# Shaping a minibinder against an actinomycete transcriptional regulator

The target, a transcriptional regulator from Actinomycetes or possibly one domain of it: MAADEPRPAPPGAGYAANRPYFVADTLDDLHGPTSGVVHLDARLDWSGEPVYDLDDPIELAYLYEVVLREGSRHEEFARWLDRPTLIRLWPTLFLPARVRALWERTFPVLAHEAPRTAAAG

The starting design, a 90-residue minibinder: MSKKEKYLKKREKLKQIAKDLEEGKLKFSRKERQRIIENIKIFFEDQFGLDFDDFNGKNPKSLKDFIIDFLKYVEELKKENKDYFKEVLQ

Here is the predicted structure of the unmutated complex.
């Protein structure tokens, strides 16, 4: 019944479920920068301010959130993310539920330390 | 926590942030503001399954105004789409 009949829905219903997200091939290649000022590729940062100070915990976390959400190739994740830093930050990152689920399913070490409701908080 | 409880908690948190911004009790850097806006987008898309880009048409001058406009937008969506929101907030 419900599956066969159209229901009124606002514009864009289903958008979040259809957005493609990607994951690194392995965490072992993640040797990205851990300190200093970096310039993220404009392809990944649509804000117009692609400069991040990794010595500021807020900017470091935001860089990781942007790369995880917007990255589409292994080399992008490997360029910007550092494996021990990713594992340490993971519980605190604001991520789409689908990104968090994809990475945790692919890399169980992340699920071991991640809060289940981090994206909702 | 249920989806309804998560929504109500987030709504009250955003109301408090807007109040604290209005009263000058909070200050955020440009990066912090960008991250908060992205968090609101993520929440909206996860919670409601809707395209955040449809929340549009305004260039708010402050994070406070952005939050207020967002909360108003969600309330209008709920009024106009009662069956949809009843289902997604189960």
């Amino acid at each position: 019944m419900a599956a066969d009949e159209p229901r009124p829905a606002p514009p864009g219903a289903g958008y979040a479920a259809n957005r493609p997200y990607f994951v690194a091939d392995t965490l072992d290649d993640l040797h990205g920068p851990t300190s200093g000022v970096v310039h993220l590729d404009a392809r990944l940062d649509w804000s117009g301010e692609p400069v991040y100070d990794l010595d500021d915990p807020i900017e470091l976390a935001y860089l990781y959130e942007v790369v995880l959400r917007e990255g589409s190739r292994h080399e992008e994740f490997a360029r910007w993310l550092d494996r021990p830093t990713l594992i340490r930050l993971w519980p605190t990152l604001f991520l789409p539920a689908r990104v968090r689920a994809l990475w945790e399913r692919t890399f169980p070490v992340l699920a071991h330390e991640a809060p289940r409701t981090a994206a909702a908080g | 926590m249920s989806k309804k409880e998560k929504y109500l908690k987030k709504r009250e948190k955003l109301k408090q942030i807007a109040k604290d911004l209005e009263e000058g009790k909070l200050k955020f850097s440009r990066k912090e503001r960008q991250r908060i806006i992205e968090n609101i987008k993520i929440f909206f898309e996860d919670q409601f399954g809707l395209d955040f880009d449809d929340f549009n048409g305004k260039n708010p001058k402050s994070l406070k105004d952005f939050i207020i406009d967002f909360l108003k937008y969600v309330e209008e969506l709920k009024k106009e789409n009662k069956d949809y929101f009843k289902e997604v907030l189960q």

The site includes a helical stretch of the target bearing Y62, E65 and R69, a nonpolar patch from F94 to A97, and a proline-rich segment around P10. The binder lays helix 2 across the first two and meets the third with its loops and helix 5. All structures and binding effects here come from computation, not from experiment.

Swaps are always in the binder, and each mutant is built from and compared with the current lead, the best design so far.

## Helix 2 and the loop before helix 5

Problem: What does R30T+Q34M, in helix 2, do to the starting design?

Solution: Predicted binding is about the same, and neither swap is kept. Threonine still touches target E49 but cannot form arginine's salt bridge. Methionine keeps glutamine's contact with target Y62 and adds S47. Elsewhere, binder D51 gains a salt bridge to target R19, so gains and losses may cancel.

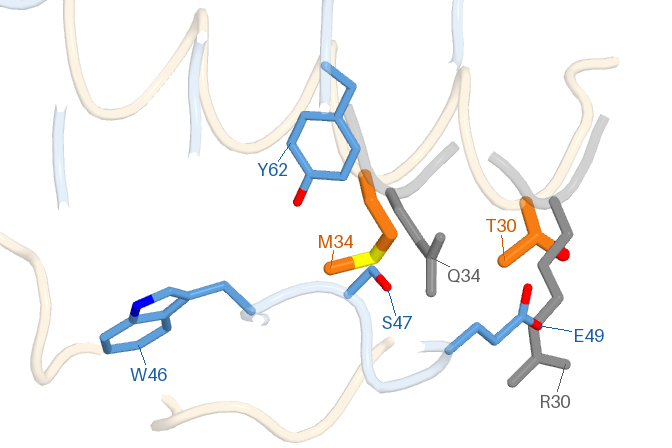
R30T and Q34M beside target S47, E49 and Y62, with old side chains gray, new ones orange and target residues blue. Only one of the repeated predictions is pictured each time, with dashes for its possible hydrogen bonds; a bond that most other predictions lack is treated as absent in the text.

Problem: How does K13H+E32V+E87R fare?

Solution: Expected affinity hardly moves, so the starting design stays. Valine at 32 rests against target I58 as glutamate does, suggesting that this contact needs no charge. Binder positions 13, in helix 1, and 87, in helix 5, have no lasting hold on the target before or after. Target Y62 gains a hydrogen bond from binder E38 but loses touch with binder Q34.

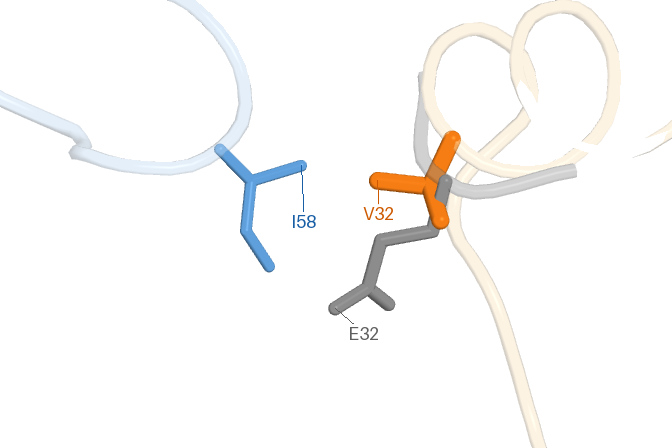
E32V next to target I58.

Problem: What follows from K3R+N81Y?

Solution: The pair is predicted to strengthen binding, and this mutant becomes the current lead. In the loop before helix 5, asparagine reaches only target P10, whereas tyrosine lies along P8, A9, P10 and P11. Binder F85 also meets target P10, though binder D46 loses some contact with target A97. Aromatic rings stack well against prolines, and position 3 in helix 1 stays clear of the target, so N81Y is the likelier cause, although it is not tested alone.

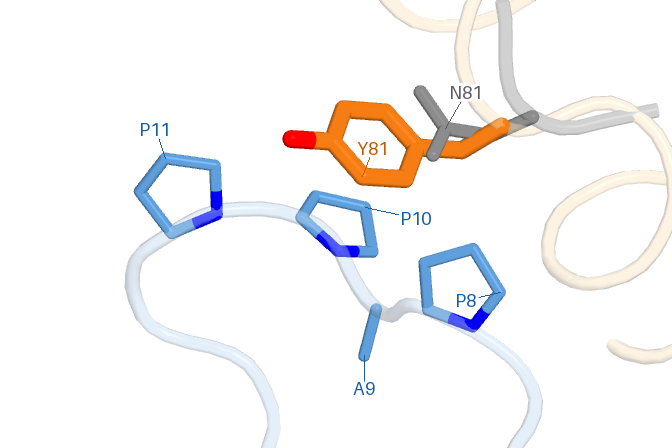
N81Y with target P8, A9, P10 and P11.

Problem: What is the effect of K31Y+N39D+Y84M?

Solution: This mutant is far less likely to bind, by the model, and is dropped. In the current lead, K31 hydrogen-bonds to the backbone of target E49 and V51 while lying among Y52, E59 and Y62. Binder N39 touches target F94, and binder Y84 touches target P10 and A13. The mutant cannot be placed reliably, so its contacts are unknown. A rigid ring may be unable to copy lysine's reach, and a negative charge may sit poorly beside phenylalanine.

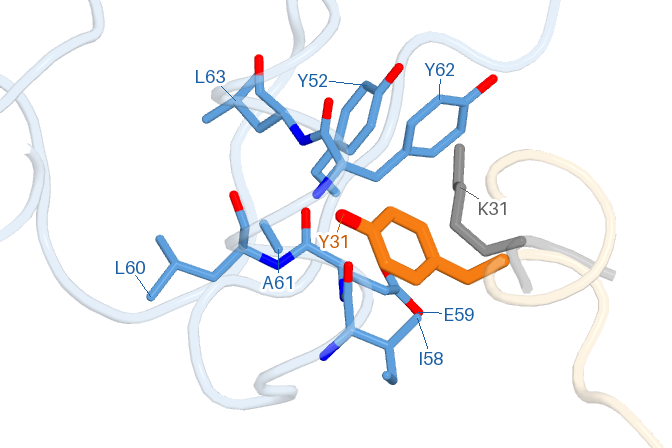
K31Y laid onto the earlier design's pose, near target Y52, E59 and Y62.

## Helix 2 and the loop that follows it

Problem: What happens with E38Q alone?

Solution: Modelled binding is essentially unchanged, and E38 stays. Glutamate, midway along helix 2, touches target Y62 and forms a salt bridge with R69. Glutamine gives up both but still leans on target R69, which suggests that the charge pair is dispensable when a similarly shaped side chain takes over.

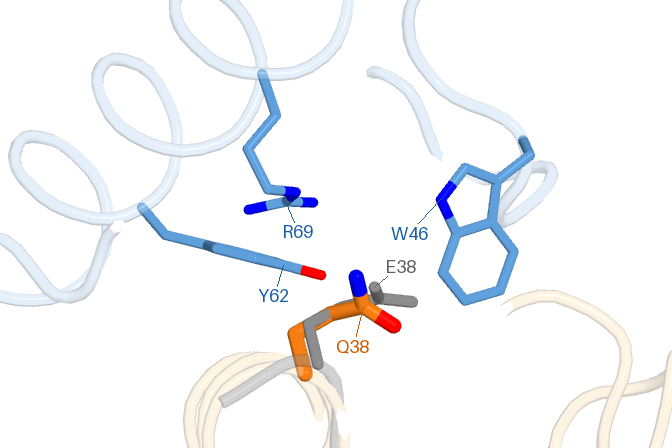
E38Q among target W46, Y62 and R69.

Problem: Where does Q34A+G57A leave the design?

Solution: It is expected to reduce affinity and is set aside. Alanine at 34 still meets target Y62 and adds S47, while position 57, in helix 3, lies off the interface. Binder E38 loses target Y62 and binder F85 loses target P10. Binder I42 gains target L95, but binder K41 comes near the like charge of target R19. These mixed shifts do not single out a cause.

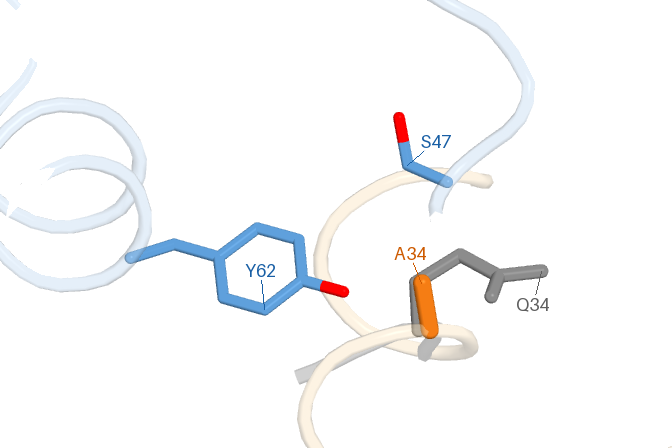
Q34A beside target S47 and Y62.

Problem: How does the binder respond to L50M+L77V?

Solution: These swaps are predicted to weaken binding, so both leucines remain. In the loop after helix 2, L50 touches target P10 and A13, while methionine retains only P10. In helix 4, L77 grazes target P10 and P11, while the shorter valine grazes just P10. Either swap could loosen the fit around the proline-rich segment.

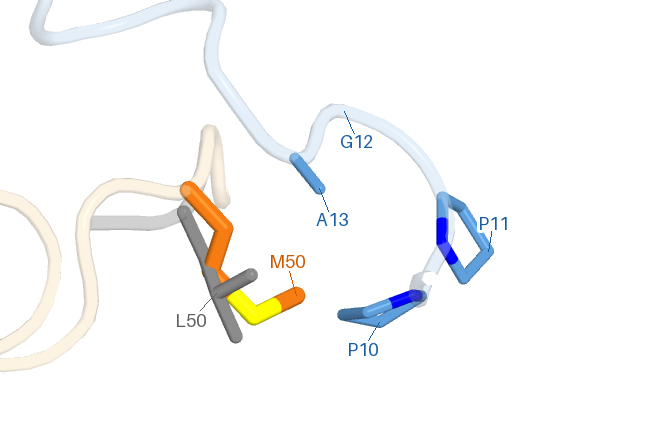
L50M with target P10 through A13.

Problem: What comes of N39S+E45L+G57A?

Solution: By the model, this mutant is more likely to bind, and all three swaps pass into the current lead. In helix 2, position 45 trades a salt bridge with target R19 for leucine's nonpolar contacts with A16 and P96. Serine at 39 keeps the contact with target F94, and binder A57 stays off the interface. Binder I42 and D46 settle against target L95 and A97 respectively, though binder G49 loses a backbone hydrogen bond to target G14. Burying more nonpolar surface plausibly explains the gain, but no swap is isolated.

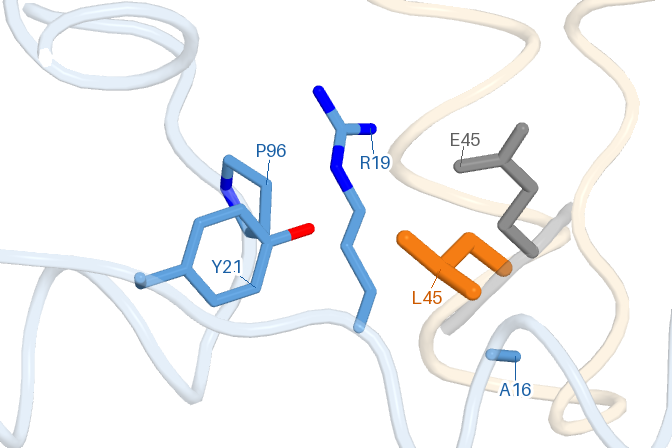
E45L among target A16, R19, Y21 and P96.

Problem: What does D51S do by itself?

Solution: It is expected to enhance affinity and is carried forward. At this loop position, both residues share a backbone-to-backbone hydrogen bond with target G12 and touch G12 and A16. Serine gives up target Y15, while binder L50 gains target G12 and binder L45 moves from target A16 to A17. The gain belongs to this one swap, perhaps because a small, uncharged side chain lets the loop settle more comfortably.

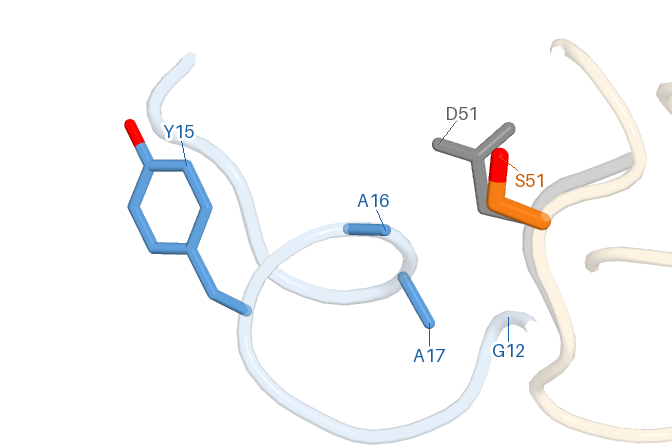
D51S with target G12, Y15, A16 and A17.

## Facing the target's aromatic rings and prolines

Problem: How does K31G+E32K+R35K, all in helix 2, turn out?

Solution: It is predicted to weaken binding greatly and is not kept. In the current lead, R35 lies against target Y62 and F94, forms a salt bridge with E65 and hydrogen-bonds to the backbone of T92. Lysine keeps the charge but lacks arginine's flat, hydrogen-bonding tip. Glycine removes the K31 side chain altogether, and E32K reverses a charge beside target I58. No dependable bound arrangement emerges, and the blame cannot be divided.

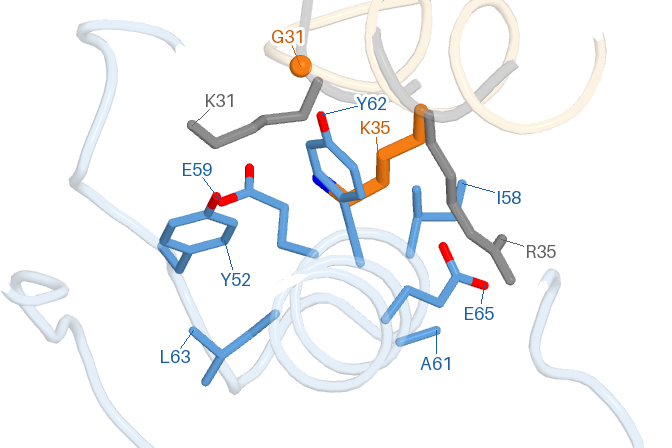
R35K and K31G laid onto the earlier design's pose, near target Y52, E59, Y62 and E65.

Problem: What is the result of the loop swaps L50A+S51T?

Solution: A large drop in affinity is expected, and the current lead stands. Alanine loses leucine's contacts with target P10, G12 and A13 and only brushes A16. Threonine keeps none of serine's contacts, including the backbone hydrogen bond to target G12. The binder shifts, pulling its L45 off target A17 and P96 and its Y81 off target P11. This loop therefore seems to help seat the surrounding interface.

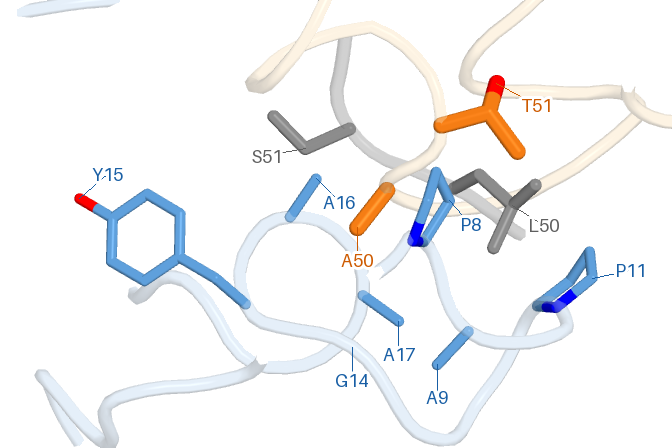
L50A and S51T with target P8, A9, P11 and G14 through A17.

Problem: What does S39E+Y73Q+F85Y bring?

Solution: The model makes this mutant much less likely to bind, and it is discarded. With its position on the target uncertain, only the old contacts offer clues. Binder S39 sits against target F94, where a longer, charged glutamate may be costly to bury. Binder Y73, in helix 4, and F85, in helix 5, only skim target P11 and P10 respectively, though changing them might disturb the binder's own fold.

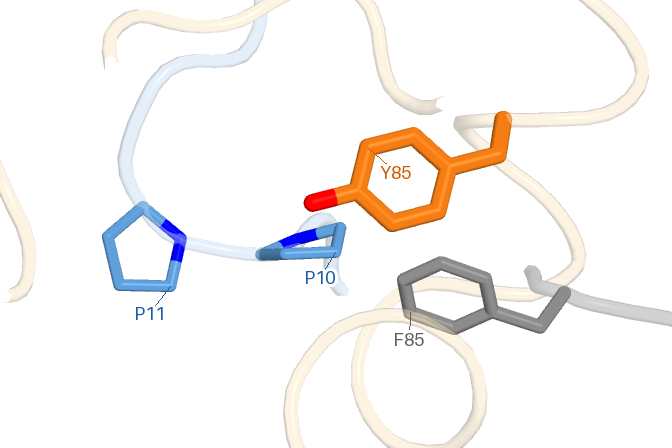
F85Y laid onto the earlier design's pose, beside target P10 and P11.

Problem: How does K9R+R35Q+E38I compare with the current lead?

Solution: It is predicted to weaken binding sharply and goes no further. Glutamine and isoleucine cannot make the salt bridges that binder R35 and E38 form with target E65 and R69, and the model finds no convincing way to dock the mutant. Binder K9, in helix 1, is outside the interface. Since E38Q is tolerated earlier, losing R35 is a stronger suspect than losing the charge at 38, although isoleucine's branched shape may also matter.

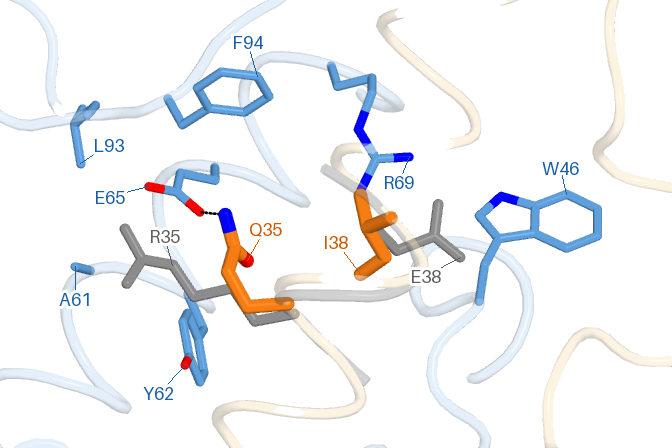
R35Q and E38I with target Y62, E65, R69 and F94.

## The binder's stretch from 38 to 51

Problem: What happens with S39Q+S51D?

Solution: The pair is expected to reduce affinity, so both serines stay. Glutamine still touches target F94. Aspartate keeps the backbone bond to target G12 but exchanges A16 for Y15, while binder L45 loses target A17 and binder L50 loses target G12. This undoes the gains seen with D51S, so the reversal may account for the result without any harm from glutamine.

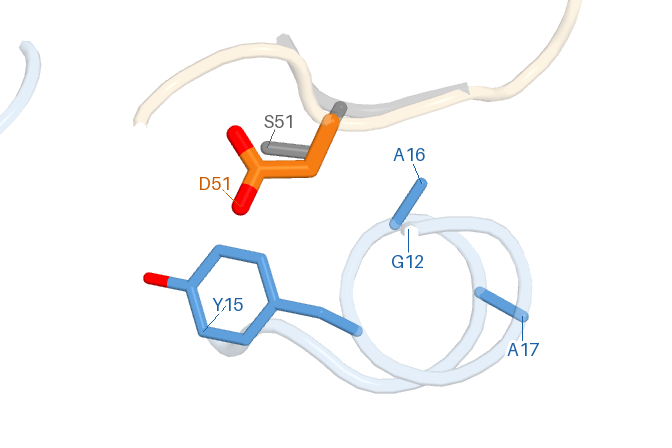
S51D beside target G12, Y15, A16 and A17.

Problem: What is the outcome of D46H+L50F?

Solution: Binding is far less likely, by the model, and neither swap is adopted. Binder D46, late in helix 2, nestles against target P96 and A97 and hydrogen-bonds to the A97 backbone, a role that suits a compact carboxylate. Histidine may not reproduce that bond, and phenylalanine may be too bulky for leucine's place by target P10, G12 and A13. Both ideas are tentative, because the mutant yields no trustworthy complex.

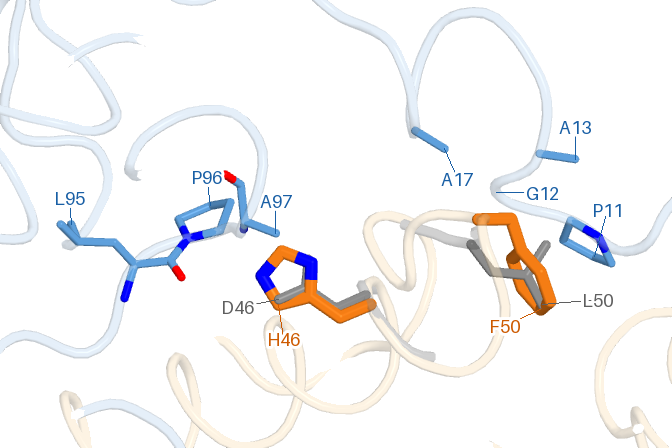
D46H and L50F laid onto the earlier design's pose, near target G12, A13, P96 and A97.

Problem: How does E38N+S51D fare?

Solution: These swaps are predicted to weaken binding and are left behind. The shorter, neutral asparagine loses the salt bridge to target R69 and makes only glancing contact with W46, Y62 and R69. With aspartate at 51, binder L45 slips from target A17 back to A16, and binder L50 again loses target G12. S51D is unfavorable alone, so the share due to E38N is unclear.

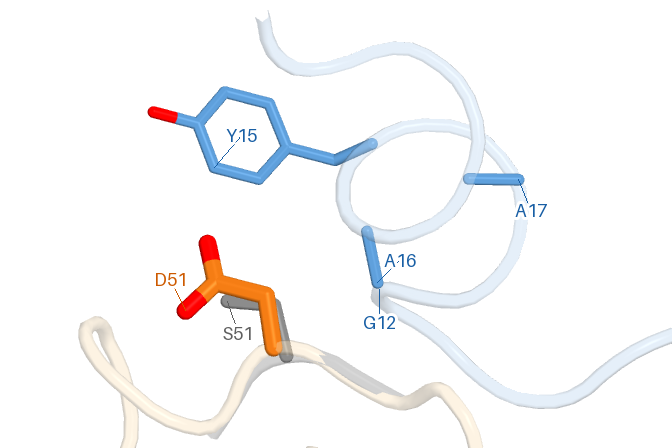
S51D in this mutant, with target G12 and Y15 through A17.

Problem: What does K13T+E38W+Y73M do?

Solution: It is expected to reduce affinity greatly and is rejected. Tryptophan spreads over target Y62, V66 and R69 but forms no salt bridge. Methionine at 73 loses tyrosine's faint touch on target P11, and position 13 stays clear of the target. Binder Y84 gains target A9 and A13, yet binder L45 loses target A17, and binder L50 and S51 both fit less closely against target G12. The bulky ring or the altered helix 4 may unsettle that loop, though the contacts do not fully explain so large a loss.

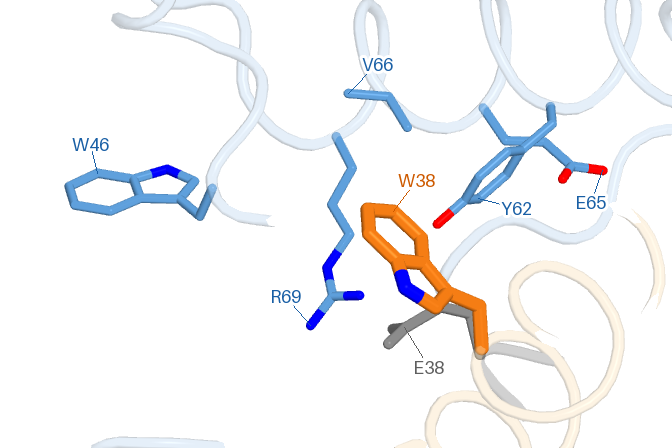
E38W among target W46, Y62, E65, V66 and R69.

## The whole interface

The best design carries K3R+N39S+E45L+D51S+G57A+N81Y. By the model, it is far more likely to bind than the starting design, and its interface is predicted with confidence.

Its sequence: MSRKEKYLKKREKLKQIAKDLEEGKLKFSRKERQRIIESIKIFFLDQFGLSFDDFNAKNPKSLKDFIIDFLKYVEELKKEYKDYFKEVLQ

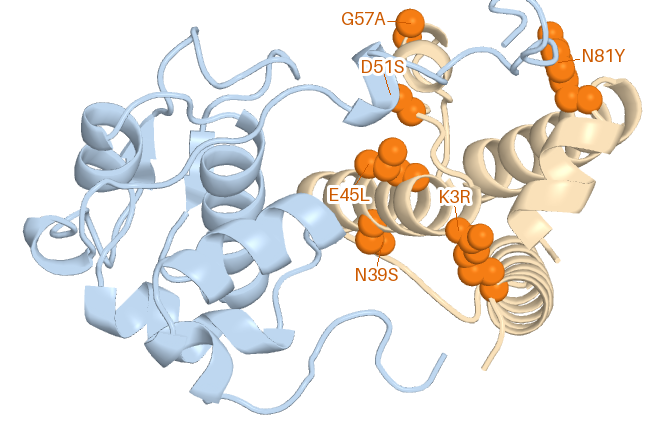
The final complex, with the target pale blue, the binder pale orange and side chains that differ from the start as orange spheres.

Along helix 2, the predictions favor long, positive side chains at binder positions 31 and 35: lysine to reach the backbone of target E49 and V51, and arginine to engage target Y62, E65 and F94. Farther along, they favor a small serine at 39 beside target F94, nonpolar I42 and L45 around target P96, and aspartate at 46 for the backbone of target A97. Position 38 accepts glutamate or glutamine beside target R69.

Against the proline-rich segment, they favor leucine at 50, tyrosine at 81 and serine at 51, though only the serine's benefit is shown by a single swap.

They argue against aspartate at 51 and, on the less direct evidence of combined swaps, against replacing binder K31, R35, D46 or L50, putting an acid at 39, or placing a bulky nonpolar residue at 38.